# Nanobody mutations against the type VI secretion amidase effector protein 4

Target, type VI secretion system amidase effector protein 4 from Pseudomonadota: MAAALRSSWGTRDFGWSGTGSAPKAASGVQGIICFMNIPGFGGQGHIDLWDKDHAIGSAYWNAGTIWLWRLS

Starting nanobody, numbered sequentially: QVQLVESGGGSVQPGGSLRLSCVVSGYTSSNDLIGWFRQVPGKGLEWVSGIRRSGGNSYYADSVKGRFTISQDNAKNTVYLQMNSLKPEDTAMYYCAAMYFDFEYGVLEVYWGKGTQVTVSS

In silico complex, binder last:
């Protein structure tokens, strides 16, 4: 392997709220997305895979906080 | 500490098939998303497929939809990737990964296997 794979990703590359939109810089990248402060979830959240312009599995666009980490 | 061990890589001709396995040990979070990722030499990392250990929902990148199938055997703590109709562009080091997000501290952790090489030559 030319470079070590990252184990700790730290804080997000992008962040927004359910009343906003994903930053344009998030378009065209693959990543890992996390939805936090989802109404009705009692404080827990949901993690999913991001494919350029959408979450692949489930998406909670009404979440109070949405974070995205890009793969590269 | 969580550990993931991939196996099943190898060399095949275009149109061939391989089945990758990922044995997961030492970690049992109920919300774990397990994924297969790949890296072509000189290119960035991309995810290929994912599966939720609870519920069994499976997901695919557009480039592999209809050709790859992810599955799991919970009794063996193993995730599989069945790769059919392989193409030269599928050549890469394939990694199994467990993704964990700590909602209390806002931290993403990814636990990687060592990788298994897949080579599709024509």
């Amino acid at each position: 392997m030319a470079a070590a794979l990252r184990s700790s990703w730290g804080t997000r590359d992008f962040g927004w709220s359910g009343t906003g939109s994903a930053p344009k810089a998030a378009s065209g990248v693959q990543g890992i997305i996390c939805f936090m402060n989802i109404p009705g979830f009692g404080g827990q959240g949901h993690i999913d895979l991001w494919d350029k312009d959408h979450a692949i599995g489930s998406a909670y666009w009404n979440a109070g906080t949405i974070w995205l980490w890009r793969l590269s | 500490q969580v550990q993931l061990v991939e196996s099943g890589g190898g060399s095949v001709q275009p149109g061939g098939s391989l089945r990758l396995s990922c044995v997961v040990s030492g970690y049992t979070s109920s919300n774990d998303l397990i994924g297969w990722f790949r890296q072509v030499p000189g290119k960035g990392l991309e995810w290929v497929s994912g599966i939720r250990r609870s519920g069994g929902n499976s997901y695919y990148a557009d480039s592999v939809k209809g050709r790859f199938t992810i599955s799991q055997d919970n009794a063996k703590n193993t995730v599989y990737l069945q790769m059919n109709s392989l193409k030269p562009e599928d050549t890469a080091m394939y990694y199994c990964a467990a993704m964990y997000f700590d909602f209390e501290y806002g931290v993403l952790e990814v636990y990687w296997g060592k990788g298994t090489q897949v080579t599709v030559s024509s």

All structures here are modeled, and every effect on binding is a prediction rather than a measurement.

## Round 1: p.Gly106Leu

Binder Gly106, in CDR3, only grazes target Gly10, Trp67 and Trp69. Once leucine is introduced, the predicted interaction strengthens, and this design becomes the parent. Leu106 rests on target Trp67, and binder Phe103 gains target Gln44. Leucine probably covers aromatic surface that glycine leaves open.

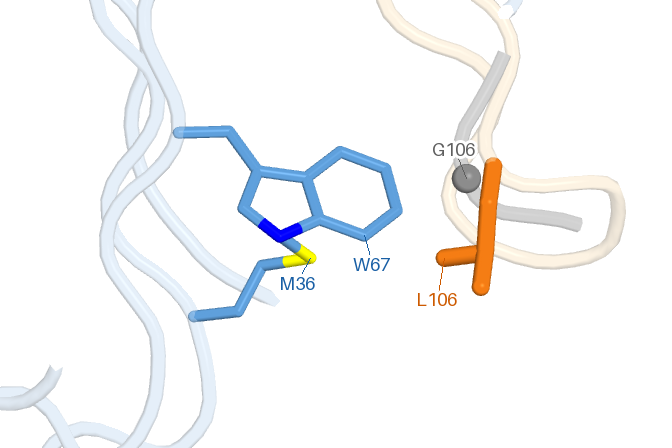
p.Gly106Leu (old side chain gray, new orange) with target Met36 and Trp67 (blue). The close-ups each come from a single predicted structure, whose polar contacts are dashed; the text counts only contacts that most of the models share.

## Round 2: p.Asp32Ala/p.Tyr100Trp/p.Leu106Pro/p.Glu109His

In the parent, Asp32 has no lasting contact, Tyr100 grazes target Ile47, Leu106 meets target Trp67, and Glu109 forms a salt bridge with target Arg6. What this set does to predicted binding is strengthen it, and all four mutations carry forward. The salt bridge disappears, while the other three positions contact the target much as before. These contacts do not explain the gain, and no single mutation can take credit.

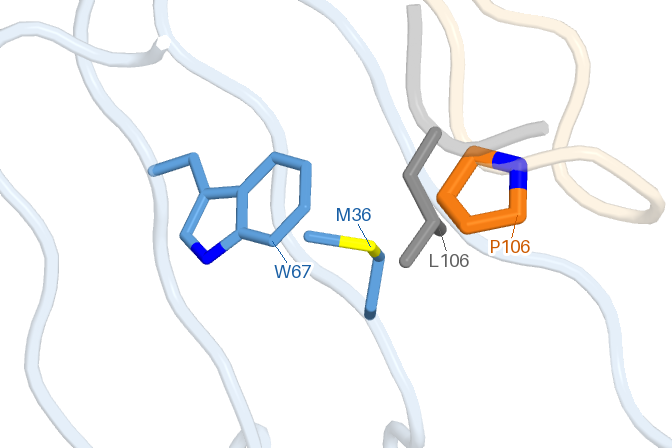
p.Leu106Pro with target Met36 and Trp67.

## Round 3: p.Leu108Ile

Binder Leu108, in CDR3, sits among target Trp9, Ile32 and Trp69. Set against the parent, the isoleucine variant is predicted to underperform by far. The binder shifts, Ile108 meets target Cys34, Trp67 and Trp69, and binder Phe101 loses both tryptophans. Branching next to the backbone may fit this hydrophobic site poorly.

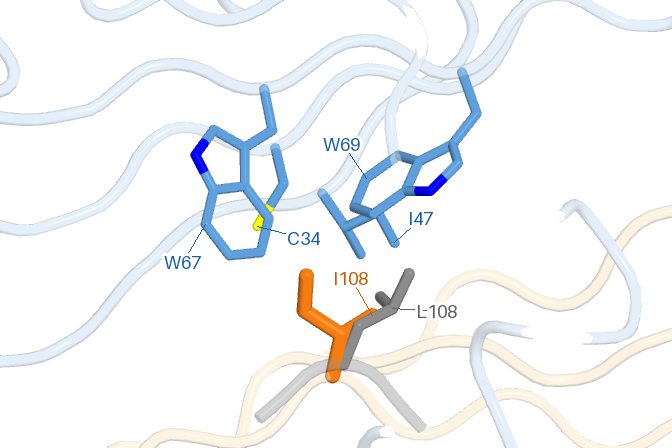
p.Leu108Ile with target Cys34, Trp67 and Trp69, the parent overlaid on the new pose.

## Round 4: p.Leu33Phe/p.Arg52Lys/p.Phe101Asn/p.Leu108Gly

Besides Leu108, this set replaces binder Leu33 (on target Leu49), Arg52 (bonded to target His46, Ile47 and Asp48) and Phe101 (on target Cys34, Met36, Ile47, Trp67 and Trp69). Following these mutations, the nanobody is expected to bind far less tightly. No reliable pose emerges. Removing two hydrophobic anchors is a plausible cause, though the effects cannot be separated.

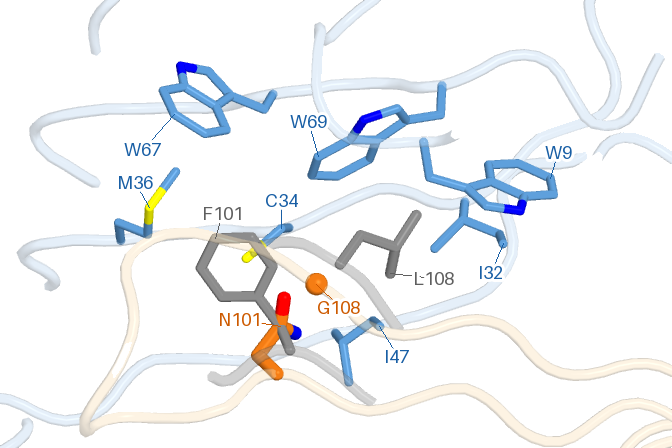
p.Phe101Asn/p.Leu108Gly on the parent's pose, with target Trp9, Cys34, Trp67 and Trp69.

## Round 5: p.Tyr59Gln

Binder Tyr59, in CDR2, lies against target Ile56 and Gly57. Once glutamine is introduced, the modeled interaction weakens. In a shifted pose, Gln59 touches target Leu49, Asp51 and Ile56 and hydrogen-bonds to the target's Trp50 backbone, while binder Arg52 loses target His46. The flat ring probably seats better against this loop.

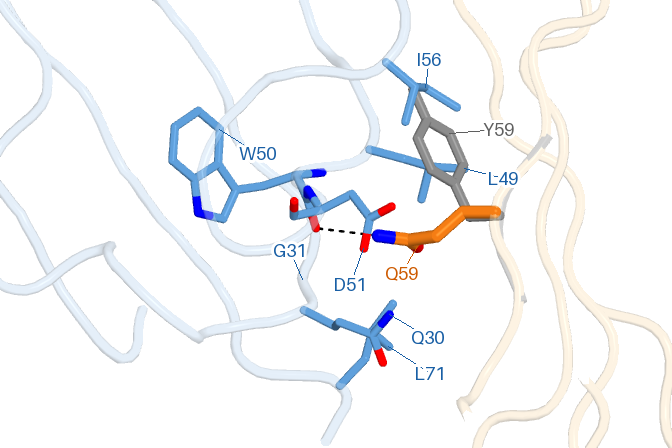
p.Tyr59Gln with target Leu49, Trp50, Asp51 and Ile56, the parent overlaid on the new pose.

## Round 6: p.Arg52Asn

Binder Arg52, in CDR2, hydrogen-bonds to target His46 and the Ile47 backbone, and forms a salt bridge with target Asp48. What asparagine does to predicted binding is weaken it. Asn52 keeps no stable contact, presumably because it is short and uncharged.

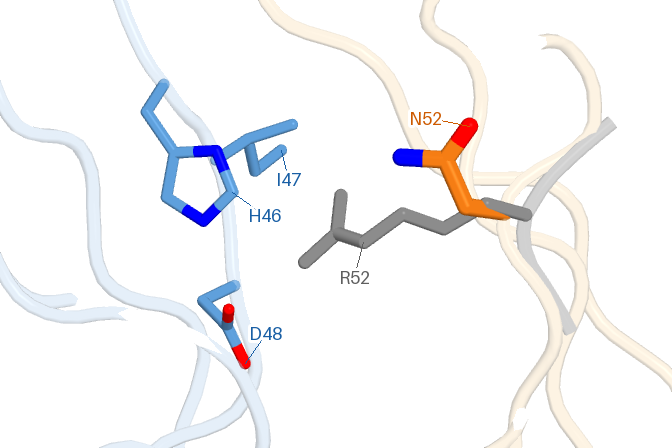
p.Arg52Asn with target His46, Ile47 and Asp48.

## Round 7: p.Arg52Leu

Leucine replaces the same arginine, with its three polar links. This variant underperforms the parent in the predictions. Leu52 holds no contact, and binder Phe101 loses target Ile47. A hydrocarbon side chain apparently offers little to this polar patch.

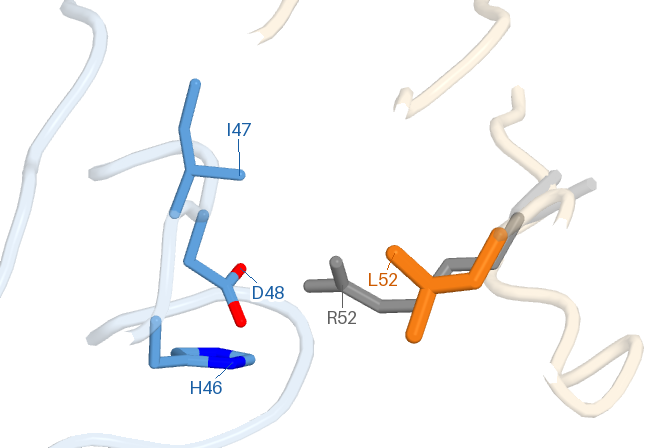
p.Arg52Leu with target His46, Ile47 and Asp48.

## Round 8: p.Leu33Glu/p.Tyr59Glu/p.Phe101Leu/p.Leu108Tyr

Binder Leu33 and Tyr59 cover target Leu49, Ile56 and Gly57, while binder Phe101 and Leu108 share target Trp69. Following these four mutations, modeled binding is far looser. The binder cannot be placed with confidence. Charges on nonpolar surface and resized anchors could both contribute.

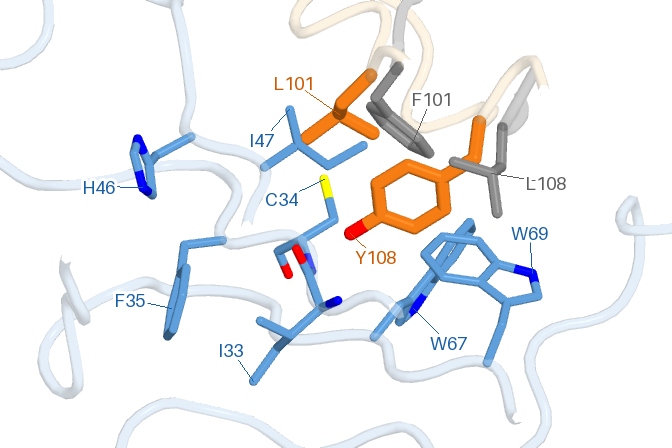
p.Phe101Leu/p.Leu108Tyr on the parent's pose, with target Cys34, Ile47, Trp67 and Trp69.

## Round 9: p.Phe101Trp

Binder Phe101, in CDR3, nestles among target Cys34, Met36, Ile47, Trp67 and Trp69. Once tryptophan is introduced, the predicted interaction weakens sharply. The pose is too uncertain to read, but the larger ring may not fit.

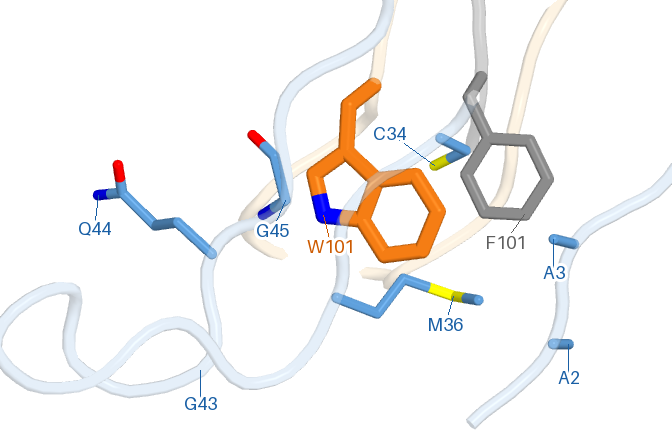
p.Phe101Trp with target Cys34, Met36, Gln44 and Gly45.

## Round 10: p.Leu108Val

Valine shortens the binder side chain lying on target Trp9, Ile32 and Trp69. Its predicted effect is to weaken binding greatly. The pose moves, Val108 meets target Cys34, Ile47 and Trp69, and binder Phe101 loses target Ile47 and Trp67. As with isoleucine, hydrophobicity seems insufficient without leucine's shape.

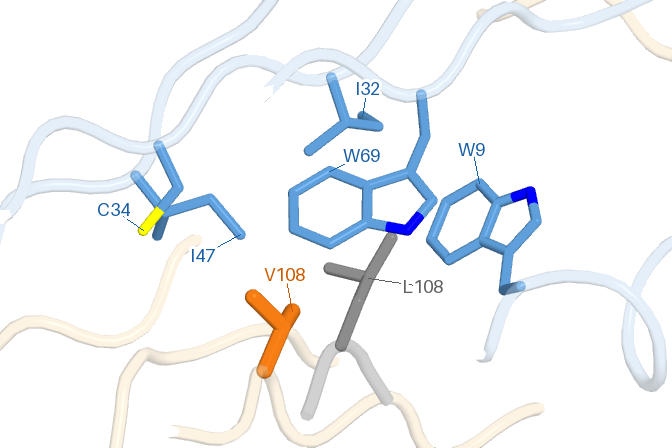
p.Leu108Val with target Trp9, Ile32, Cys34, Ile47 and Trp69.

## Round 11: p.Leu33Val

Binder Leu33, in CDR1, touches target Leu49. The valine variant roughly matches the parent in predicted binding and is not kept. Val33 adds target Ile32, but the pose shifts and binder Arg52 loses target His46. Gains and losses may cancel.

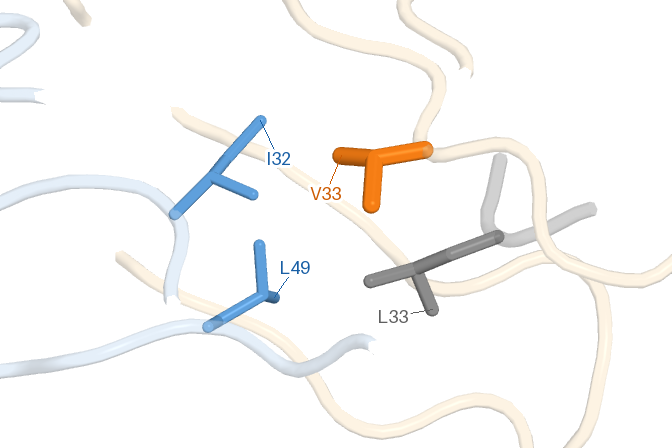
p.Leu33Val with target Ile32 and Leu49.

## Round 12: p.Arg52Tyr/p.Phe103Trp/p.Leu108Val/p.Val110Ser

Alongside Arg52 and Leu108, this set changes binder Phe103 (on target Cys34, Met36 and Gln44 through His46) and Val110 (on target Trp9). Following it, the nanobody is expected to bind far less tightly. In a displaced pose, Tyr52 makes hydrogen bonds but no salt bridge, Trp103 moves to target Gly43 and Gln44, Val108 touches only target Cys34, and Ser110 hardly engages. Since p.Leu108Val is very costly alone, the others are hard to judge.

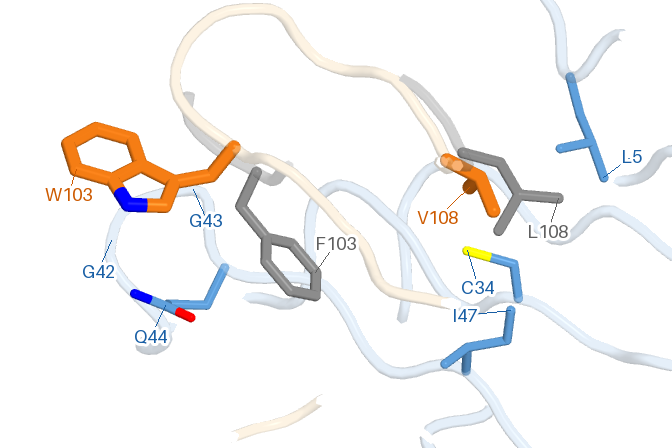
p.Phe103Trp/p.Leu108Val with target Cys34, Gly43 and Gln44, the parent overlaid on the new pose.

## Round 13: p.Leu108Gln

Binder Leu108 contacts target Trp9, Ile32 and Trp69. Once glutamine takes its place, the computed interaction weakens greatly. No dependable pose results; a polar amide probably suits these nonpolar neighbors poorly.

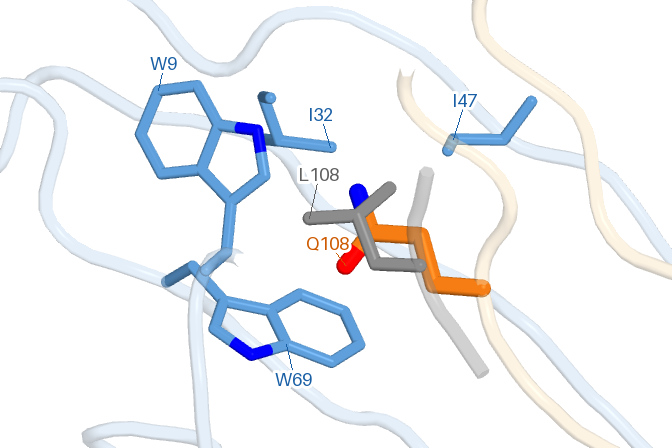
p.Leu108Gln with target Trp9, Ile32, Ile47 and Trp69.

## Round 14: p.Val107Pro

Binder Val107, in CDR3, makes no consistent target contact. What proline does to predicted binding is weaken it severely. Pro107 also stays clear of the target, yet the binder shifts and its Leu45 and Tyr95 leave target Leu5. Proline may distort the backbone that positions binder Leu108.

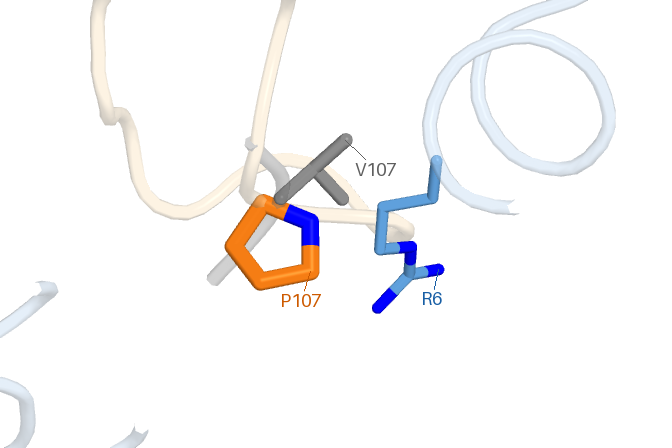
p.Val107Pro with target Arg6, the parent overlaid on the new pose.

## Round 15: p.Arg52Leu/p.Met99Trp/p.Phe101Met/p.Phe103Gln

Binder Arg52 pairs with target Asp48, Met99 touches target Ile32, and both phenylalanines cover target Cys34 and Met36. The variant falls far below the parent in predicted binding. Its placement is uncertain. Leu52 is already unfavorable alone, and losing both rings probably adds to the cost.

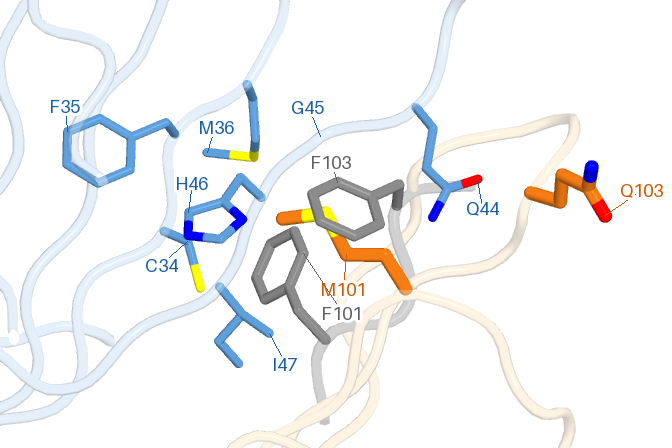
p.Phe101Met/p.Phe103Gln with target Cys34, Met36 and His46.

## Round 16: p.Leu108Asp

Aspartate puts a charge where binder Leu108 meets target Trp9, Ile32 and Trp69. Following this mutation, predicted binding is weaker, though less drastically than with the other replacements here. The pose shifts, and Asp108 hydrogen-bonds to the backbone of target Ala2 through Leu5, which may partly offset the lost packing.

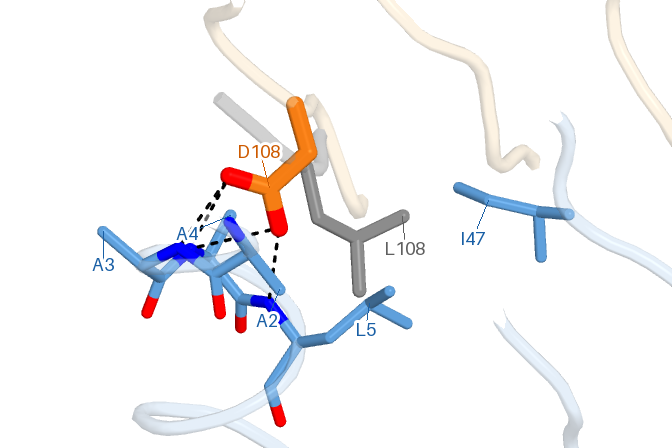
p.Leu108Asp with target Ala2 through Leu5, the parent overlaid on the new pose.

## Round 17: p.Pro106Leu

Binder Pro106 rests on target Trp67. Once leucine is restored, the predicted interaction strengthens, and this design becomes the parent. Leu106 touches the same tryptophan, so the contacts leave the gain unexplained; a freer backbone may help. Round 2 therefore seems to owe its gain to one or more of its other mutations.

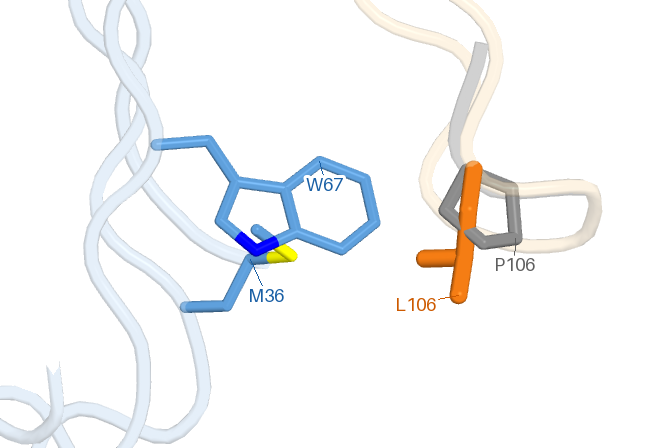
p.Pro106Leu with target Met36 and Trp67.

## Round 18: p.Leu33Val

In the new parent, Leu33 still touches target Leu49. What valine now does to modeled binding is weaken it greatly. Val33 again adds target Ile32 in a shifted pose, while binder Phe37 loses target Leu49 and Arg52 loses target His46. The contacts do not clearly explain the contrast with round 11, whose parent differs only at position 106, but tolerance appears to depend on background.

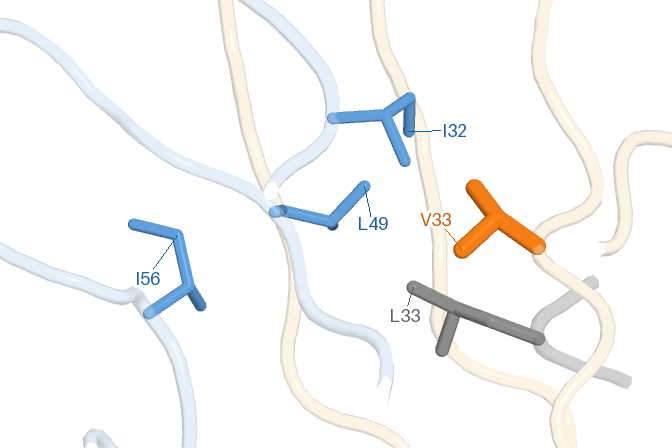
p.Leu33Val with target Ile32, Leu49 and Ile56.

## Round 19: p.Ala32Ile/p.Trp100Tyr/p.Leu106Pro/p.His109Asp

Binder Ala32 and His109 lack stable contacts, Trp100 grazes target Ile47, and Leu106 covers target Trp67. Against the parent, this set is predicted to underperform by a wide margin. Asp109 forms a salt bridge with target Arg6, but the binder shifts and its framework loses contacts with target Leu5, Leu49 and Leu71. Pro106 probably accounts for part of the loss.

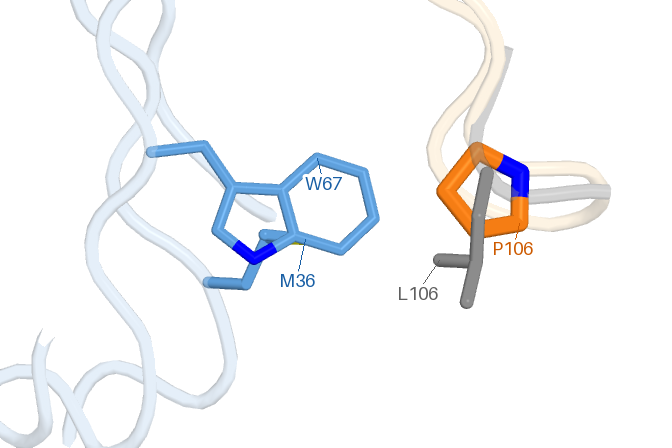
p.Leu106Pro with target Met36 and Trp67.

## The resulting design: p.Asp32Ala/p.Tyr100Trp/p.Gly106Leu/p.Glu109His

The round 17 design is the best overall. It is predicted to bind far better than the start, with a confidently modeled interface.

Final sequence: QVQLVESGGGSVQPGGSLRLSCVVSGYTSSNALIGWFRQVPGKGLEWVSGIRRSGGNSYYADSVKGRFTISQDNAKNTVYLQMNSLKPEDTAMYYCAAMWFDFEYLVLHVYWGKGTQVTVSS

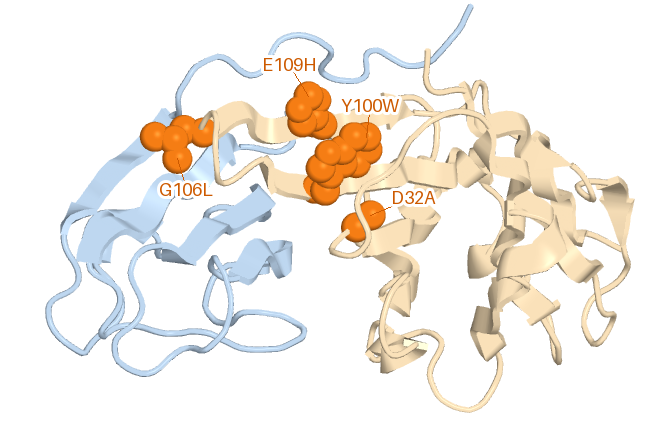
The final complex, target pale blue and binder pale orange, with side chains that differ from the start as orange spheres.

## What this target wants

The predictions favor a closely fitted hydrophobic CDR3: Phe101 and Phe103 over target Cys34 and Met36, Leu106 on target Trp67, and Leu108 among target Trp9, Ile32 and Trp69. In CDR2, they favor the long, positive Arg52 opposite target Asp48 and the aromatic Tyr59 against target Ile56 and Gly57. Framework Phe37, Leu45, Trp47, Tyr95 and Trp112 add nonpolar packing, though none is varied. Binder Ala32, Trp100 and His109 are supported only as a group.

The models disfavor every replacement tried at binder position 108, even close relatives of leucine, as well as tryptophan at 101, proline at 106 or 107, and short neutral side chains at 52. Leucine is the safer choice at 33. A new hydrogen bond or salt bridge is not expected to pay for a shift that breaks the existing packing.